# Substitutions at the interface of a designed nanobody

The target was 2-amino-4-hydroxy-6-hydroxymethyldihydropteridine diphosphokinase from Xanthomonadales.

Target sequence: MTSSWLLMLGSNLDGDERVHAALAALRMLGPAKFVTTIRRLPAHGDASAPDFHNVLVTLESGRDRAALVADLKRIEHELGRVHGSGRVAIDIDLLARRDGVRWLADPHATEKGDLDQPPARVLLREAGIAVEA

Starting nanobody, numbered sequentially: QVQLVESGGGLVQPGGSLRLSCAASGFSIKFTVMGWYRQAPGKQRELVARFVIGIRPEYADSVKGRFTISGDNAKNTVYLQMNSLKPEDTAVYYCNAEKIPLEPGAEDEEYWGQGTQVTVSS

This is the structural model for those sequences.
């Protein structure tokens, strides 16, 4: 059974190239599409960090959540992470799963407050997507 | 204008090796899902290998350990190194690209080369 997953991609390294690389990598798992434009947004909590490029994507996959999260973490690792500089090669955040016509919030994203932060809020509004608890 | 041009096919004995090339034009293979597929007479086209440069490739079980997909961004070219060839590898090999649209909601575009014949025969 294939489910639709809502993901947010973010990077403050190499302009928007890492976001494109992440989308290509997601397509190795299943159909994936941009559902917003790529937005350049300030890094919150660190004025010295470069701006982020953020985008919402959908991914169609038959994997359960645990298997999908493992794949997402592998892709983050393969695209590289940069420590100690406020630079992020790529973050892939799982925000929601489709249930019928609704998007249901991922429990981990809810716990971390990801859905309420400016990158996710800005992009969800652009996409016209409401995510429900 | 997108083009994919395969080369490197031919006749080879069992246990031999061939290297296929797929020269791409009209787009960059960087950040594109590139792949090789093959079709033997009377059979469905099947995946051989897929990758994005820098990401772990996907291989068909029948070719794992014998075939390696790779790419050269500077030459905009994808390769398939085929070792330990078997008669069952005989097929037309096709290069494939899944071009990702930059606009939200746009349809995916998929491109195929014309194919190159590989024949493994004693």
């Amino acid at each position: 059974m294939t489910s639709s997953w809502l993901l947010m991609l973010g990077s403050n390294l190499d302009g928007d190239e890492r976001v494109h690389a992440a989308l290509a990598a997601l397509r190795m798992l299943g159909p994936a599409k941009f559902v917003t434009t790529i937005r350049r947004l300030p890094a919150h909590g660190d004025a010295s960090a470069p701006d982020f490029h953020n985008v919402l994507v959908t991914l169609e996959s038959g994997r359960d959540r645990a298997a999908l999260v493992a794949d997402l973490k592998r892709i983050e690792h393969e695209l590289g992470r940069v420590h100690g500089s406020g630079r992020v090669a790529i973050d892939i955040d799982l925000l929601a799963r489709r249930d019928g016509v609704r998007w249901l919030a991922d429990p981990h994203a809810t716990e971390k407050g990801d859905l309420d932060q400016p990158p996710a809020r800005v992009l969800l509004r652009e996409a016209g997507i409401a995510v429900e608890a | 204008q997108v083009q994919l041009v395969e080369s490197g096919g031919g006749l080879v004995q069992p246990g031999g090796s061939l290297r296929l090339s797929c020269a791409a034009s009209g787009f960059s293979i960087k950040f594109t899902v590139m792949g090789w597929y093959r079709q033997a007479p009377g059979k469905q086209r099947e995946l051989v290998a897929r990758f994005v440069i820098g990401i772990r490739p996907e291989y068909a079980d029948s070719v794992k350990g014998r075939f390696t997909i790779s790419g050269d961004n500077a030459k905009n070219t994808v390769y398939l190194q085929m070792n330990s060839l078997k008669p069952e590898d005989t097929a037309v090999y096709y290069c494939n690209a899944e071009k990702i649209p930059l606009e939200p909601g746009a349809e995916d575009e998929e491109y195929w080369g014309q194919g190159t014949q590989v024949t493994v025969s004693s």

All structures, and the effect of every substitution, were inferred from computational predictions rather than measured.

## The binder loops around target Arg27 and Met28

The first candidate, D108H in CDR3, was expected to leave affinity about the same. The binder's Asp108 had formed a salt bridge with target Arg27, whereas histidine lay against that arginine and hydrogen-bonded to it. One interaction apparently compensated for the other, and the starting design remained the template for further substitutions.

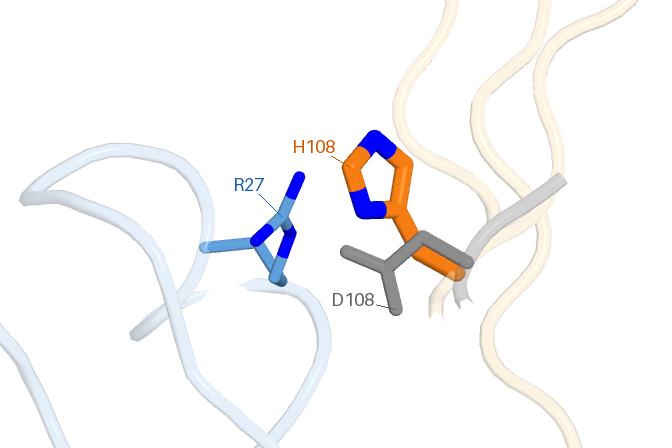
D108H beside target Arg27, with the old side chain in gray, the new one in orange and the target in blue. Here and below, any dashes link polar atoms that lie close in one sampled model; the description keeps to bonds found in a majority of the models.

Combining F31E in CDR1 with G54R, I55H and E58Q in CDR2 was predicted to reduce affinity sharply. In the template, Phe31 rested on target Glu17, His20 and Ala21, and Ile55 on Ala25, Glu78 and Leu79. The candidate could not be placed reliably on the target. Losing two hydrophobic side chains, or bringing a carboxylate near Glu17, may have contributed, but no single substitution could be blamed.

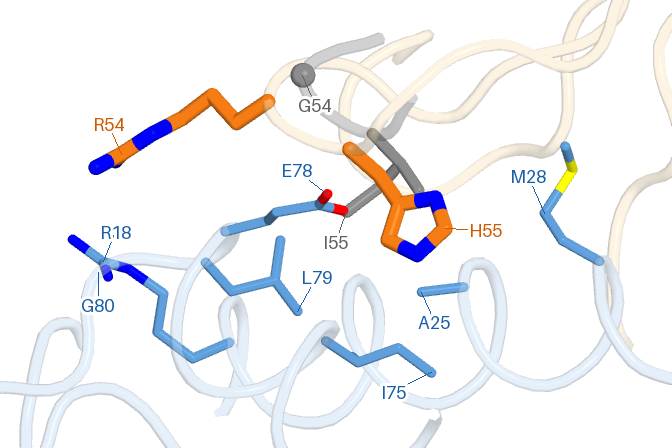
I55H and G54R with nearby target residues, including Ala25, Met28, Glu78 and Leu79.

V52A, in CDR2, was expected to enhance affinity and became the template. Alanine kept valine's contacts with target Ala24 and Met28, while the binder's Ile55 exchanged Glu78 and Leu79 for Met28 and Leu29. The smaller side chain may have let the loop settle better against this helix, outweighing the loss of a salt bridge between binder Lys30 and target Glu17.

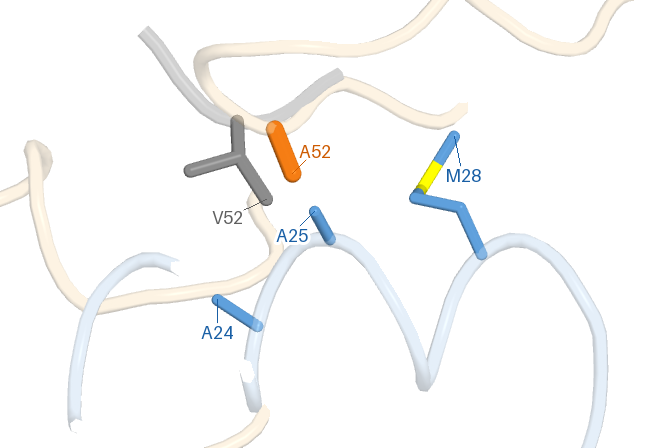
V52A facing target Ala24, Ala25 and Met28.

No appreciable change in predicted affinity followed P104Y in CDR3. Proline already lay along the target loop of Val35, Thr36 and Thr37. Tyrosine also reached Phe34, but the extra contact brought no evident benefit, and proline was retained.

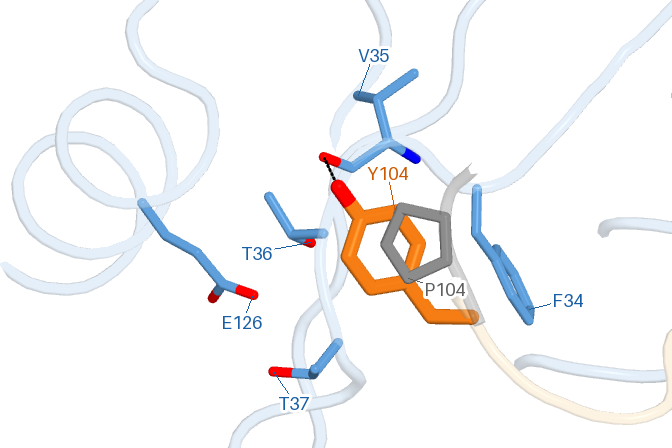
P104Y alongside target Phe34, Val35, Thr36 and Thr37.

A candidate carrying F51H, I55S, E58Y and P104I was expected to bind about as well as the template, which stayed in place. Binder positions 51 and 58 only grazed target Met28, before and after. Ser55 kept Ala25 and Met28 but lost Leu29 and Ile75, and Ile104 lost Val35. In this combination, the thinner packing appeared tolerable.

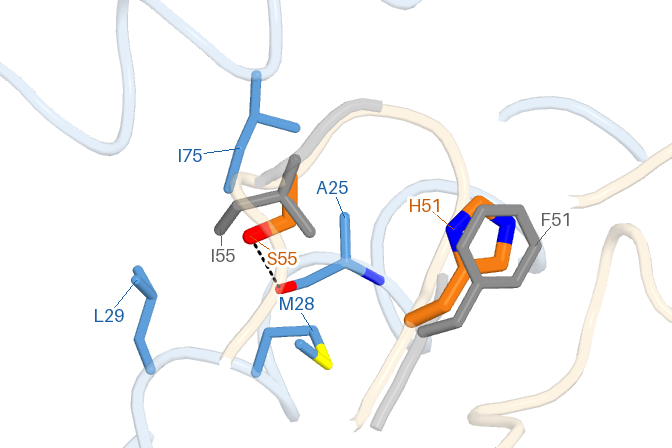
I55S and F51H with target Ala25, Met28, Leu29 and Ile75.

## Charge and polarity along the target helix

R50L, in CDR2, was expected to reduce affinity severely. The binder's Arg50 had both leaned on target Met28 and donated a hydrogen bond to the backbone of Arg27. Leucine offers hydrophobic surface but no side-chain donor, which may explain why no dependable complex was modelled.

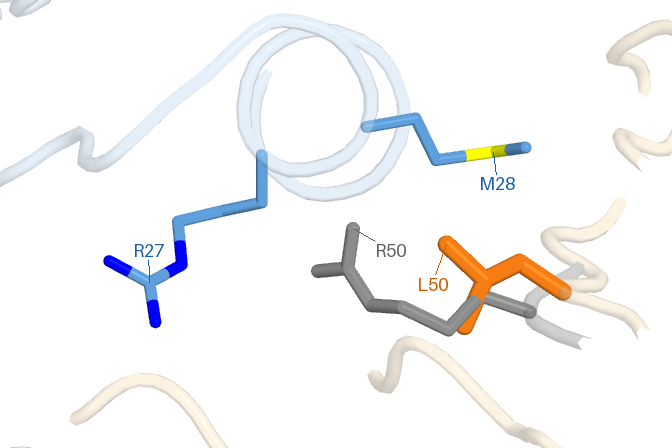
R50L near target Arg27 and Met28.

With R50F, predicted affinity again fell far below that of the template, and the binding geometry was uncertain. Aromatic rings often pair well with methionine, yet phenylalanine did not replace arginine beside target Met28. Together, the two candidates suggested that this position needed arginine's reach or hydrogen bonding as well as bulk.

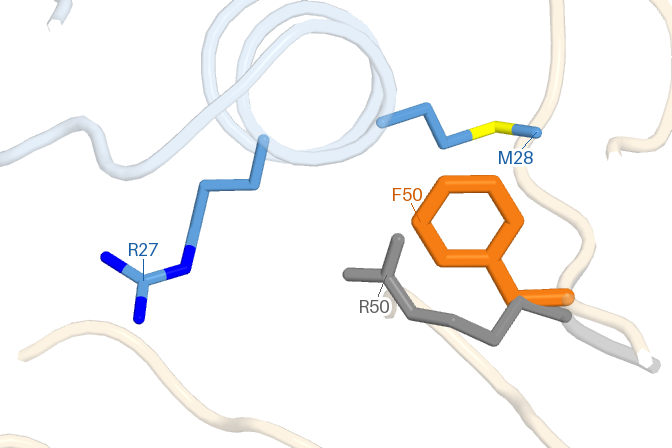
R50F near target Arg27 and Met28.

The D108R candidate was expected to reduce affinity and was set aside. Arg108 still touched target Arg27, but the salt bridge had given way to a pair of positive charges. Repulsion was a plausible cause, consistent with the earlier tolerance of largely neutral histidine. Elsewhere, binder Ala52 and Ile55 lost Met28, Ile55 moved from Leu29 back to Glu78 and Leu79, and Lys30 regained its salt bridge.

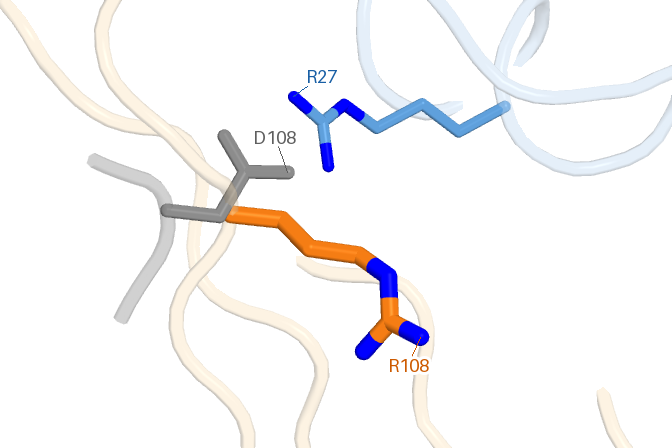
D108R beside target Arg27.

A52D brought a large reduction in expected affinity. The template's Ala52 sat against target Ala24 and Met28, where a carboxylate would probably shed water without finding a compensating partner. That explanation rested on the template's geometry, because the candidate yielded no trustworthy arrangement of its own.

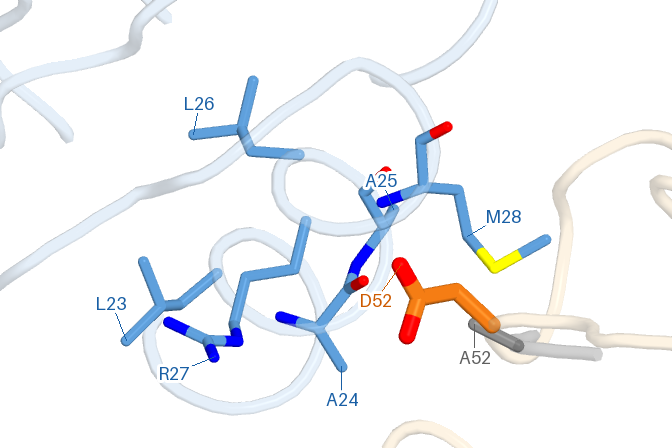
A52D laid onto the template's pose, with target residues Leu23 through Met28.

## CDR3 and the hydrophobic patch at target Leu23, Ala24 and Met28

I100P, in CDR3, was predicted to enhance affinity and joined V52A in the template. Proline contacted target Leu23 and Arg27, as isoleucine had. The binder's Lys30 recovered its salt bridge to Glu17, while Leu102 left target His20. Since position 100 kept the same partners, the benefit may have come from proline restricting the loop to a suitable shape.

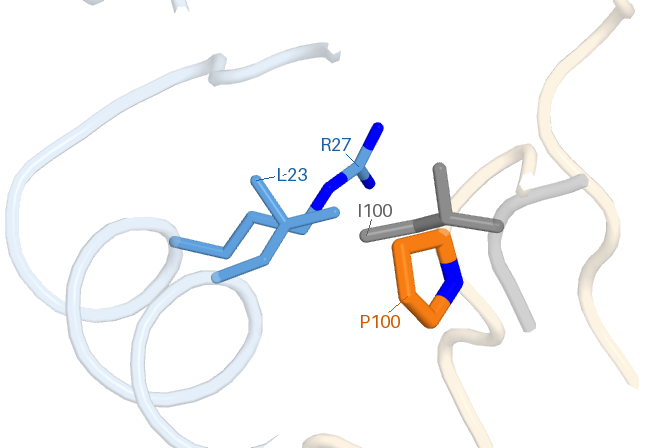
I100P against target Leu23 and Arg27.

At the neighbouring position, P101L was expected to reduce affinity, so Pro101 stayed. Proline had only brushed target Leu23, Arg27 and Phe34, and leucine brushed Phe34 alone, while binder Leu102 returned to His20. These contacts did not explain the loss, although a change in loop conformation might.

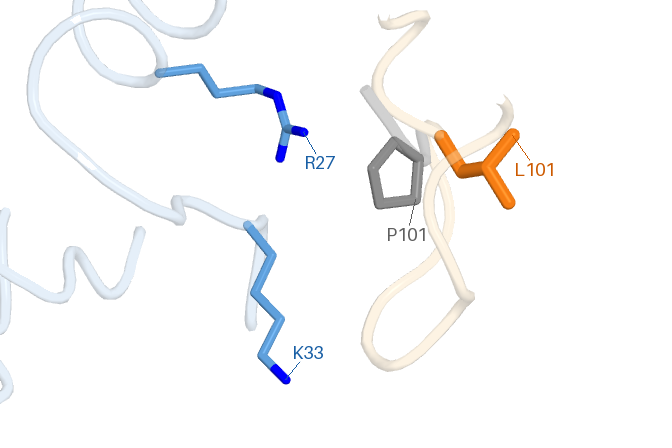
P101L with target Arg27 and Lys33.

Taken together, V33L, R50Y, R56Y and P100Q were predicted to reduce affinity greatly, and no convincing complex emerged. In the template, Val33 covered target Ala24 and Met28, Arg56 lay near the similarly charged Arg74, and Pro100 met Leu23 and Arg27. Earlier candidates made the removal of Arg50 a likely contributor, but its share could not be separated.

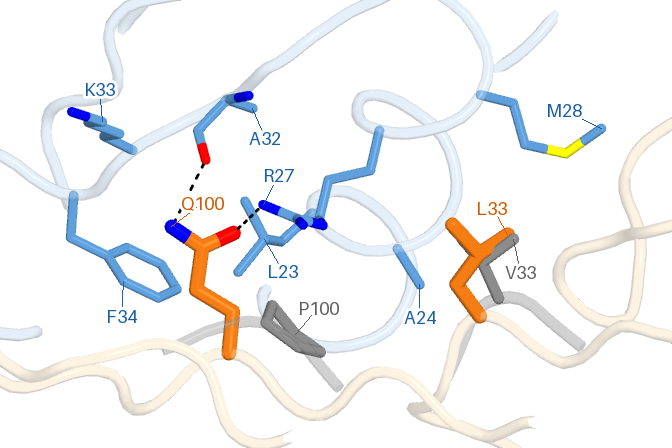
P100Q and V33L among target residues including Leu23, Ala24, Arg27 and Met28.

The reversion A52V lowered expected affinity and was not kept. Alanine in this template rested only on target Ala24. Valine added Met28, but the binder's Ile55 lost target Ile75. Alanine had thus been favored in two backgrounds, suggesting that the fit of the whole loop mattered more than an additional local contact.

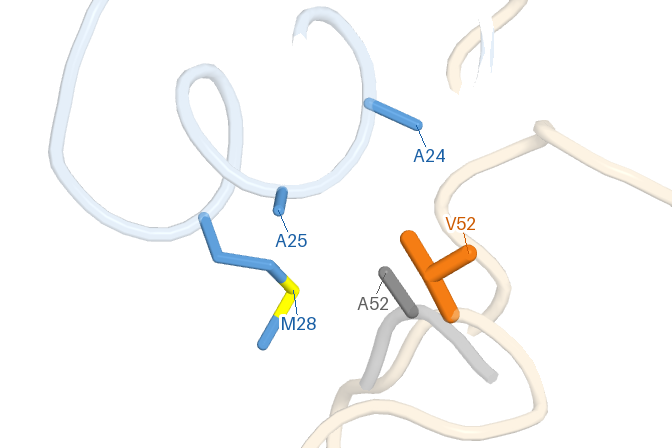
A52V facing target Ala24, Ala25 and Met28.

## The target surface from Glu17 to Phe34

The candidate combining F31N, E58K, A106E and D108H was expected to enhance affinity and became the template. Asn31 hydrogen-bonded to target Glu17 while preserving phenylalanine's contacts with His20 and Ala21. His108 lay against Leu23 and Arg27 and hydrogen-bonded to the latter, whose salt bridge passed to the binder's Glu98. Lys58 and Glu106 made only glancing contact with target Met28 and Lys33, respectively.

The nanobody also shifted, and the backbone of its Gly105 gained hydrogen bonds to target Lys33 and the backbone of Phe34. Binder Ala52, Ile55 and Pro100 lost their respective contacts with Ala24, Ile75 and Leu23. The new polar interactions plausibly outweighed this lost packing, although the gain could be credited only to the substitutions as a group.

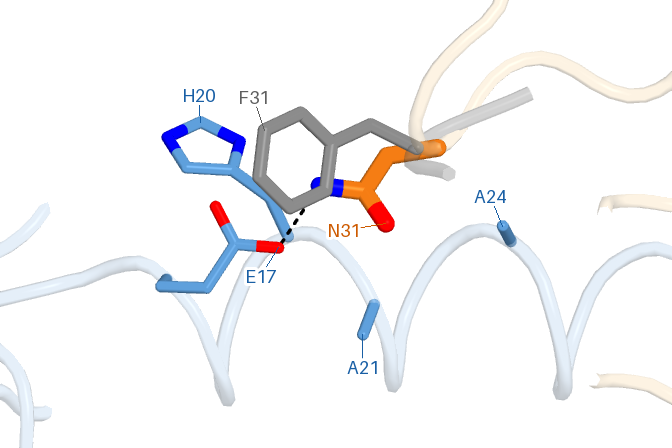
F31N with target Glu17, His20, Ala21 and Ala24.

Introduced alone, I55S was predicted to reduce affinity, and isoleucine was retained. Ile55 had covered target Ala24 and Ala25, whereas serine met Met28. Although binder Ala52 regained Ala24, Asn31 lost Ala21 and Arg50 lost its hydrogen bond to the Arg27 backbone. Serine had been tolerated in an earlier combination, so the value of a hydrophobic residue here probably depended on the pose or the accompanying substitutions.

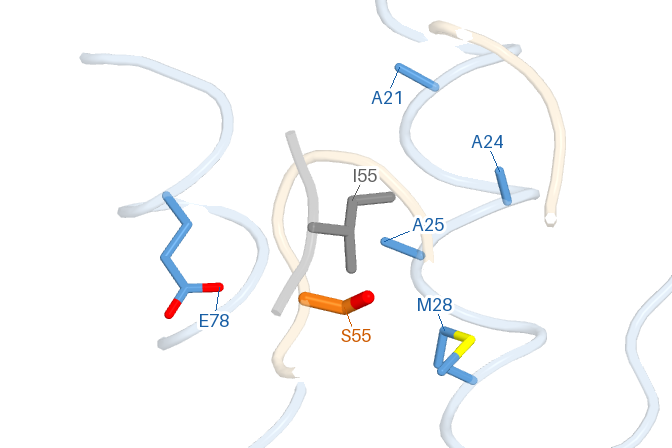
I55S with target Ala21, Ala24, Ala25, Met28 and Glu78.

A steep reduction in affinity was expected from N31G, R50F, I55L and K58S together, and the binder's placement became unreliable. The set removed the side chains that hydrogen-bonded to target Glu17 and the Arg27 backbone. R50F had been very damaging alone and may have sufficed here, leaving the effects of the others unknown.

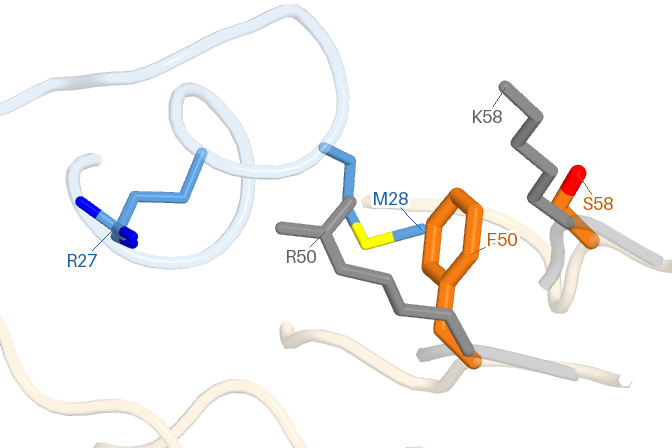
R50F and K58S laid onto the template's pose, beside target Arg27 and Met28.

## The interface as a whole

The best design carried F31N, V52A, E58K, I100P, A106E and D108H. Its interface was modelled with confidence, and it was expected to bind far more strongly than the starting nanobody.

Final sequence: QVQLVESGGGLVQPGGSLRLSCAASGFSIKNTVMGWYRQAPGKQRELVARFAIGIRPKYADSVKGRFTISGDNAKNTVYLQMNSLKPEDTAVYYCNAEKPPLEPGEEHEEYWGQGTQVTVSS

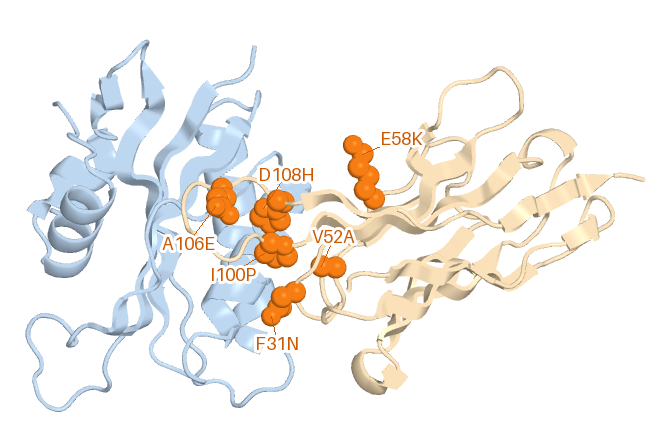
The final complex, with the target in pale blue, the binder in pale orange and side chains differing from the start as orange spheres.

The predictions favored a binder that fitted closely against the target helix bearing Ala24, Arg27 and Met28. This called for arginine at binder position 50 to reach the Arg27 backbone, a small nonpolar residue at 52 and, in the final pose, hydrophobic Ile55, with Val33 packed alongside. In CDR3, prolines were preferred at 100 and 101, whereas position 104 tolerated larger side chains.

Around this center, the favored design made polar contacts, supported as a set rather than individually: Lys30 and Asn31 with target Glu17, Glu98 and His108 with Arg27, Glu107 with Lys33, and the Gly105 backbone with Lys33 and Phe34. The predictions argued against replacing Arg50 with a hydrophobic or aromatic residue, adding bulk or negative charge at 52, and placing arginine at 108 opposite target Arg27.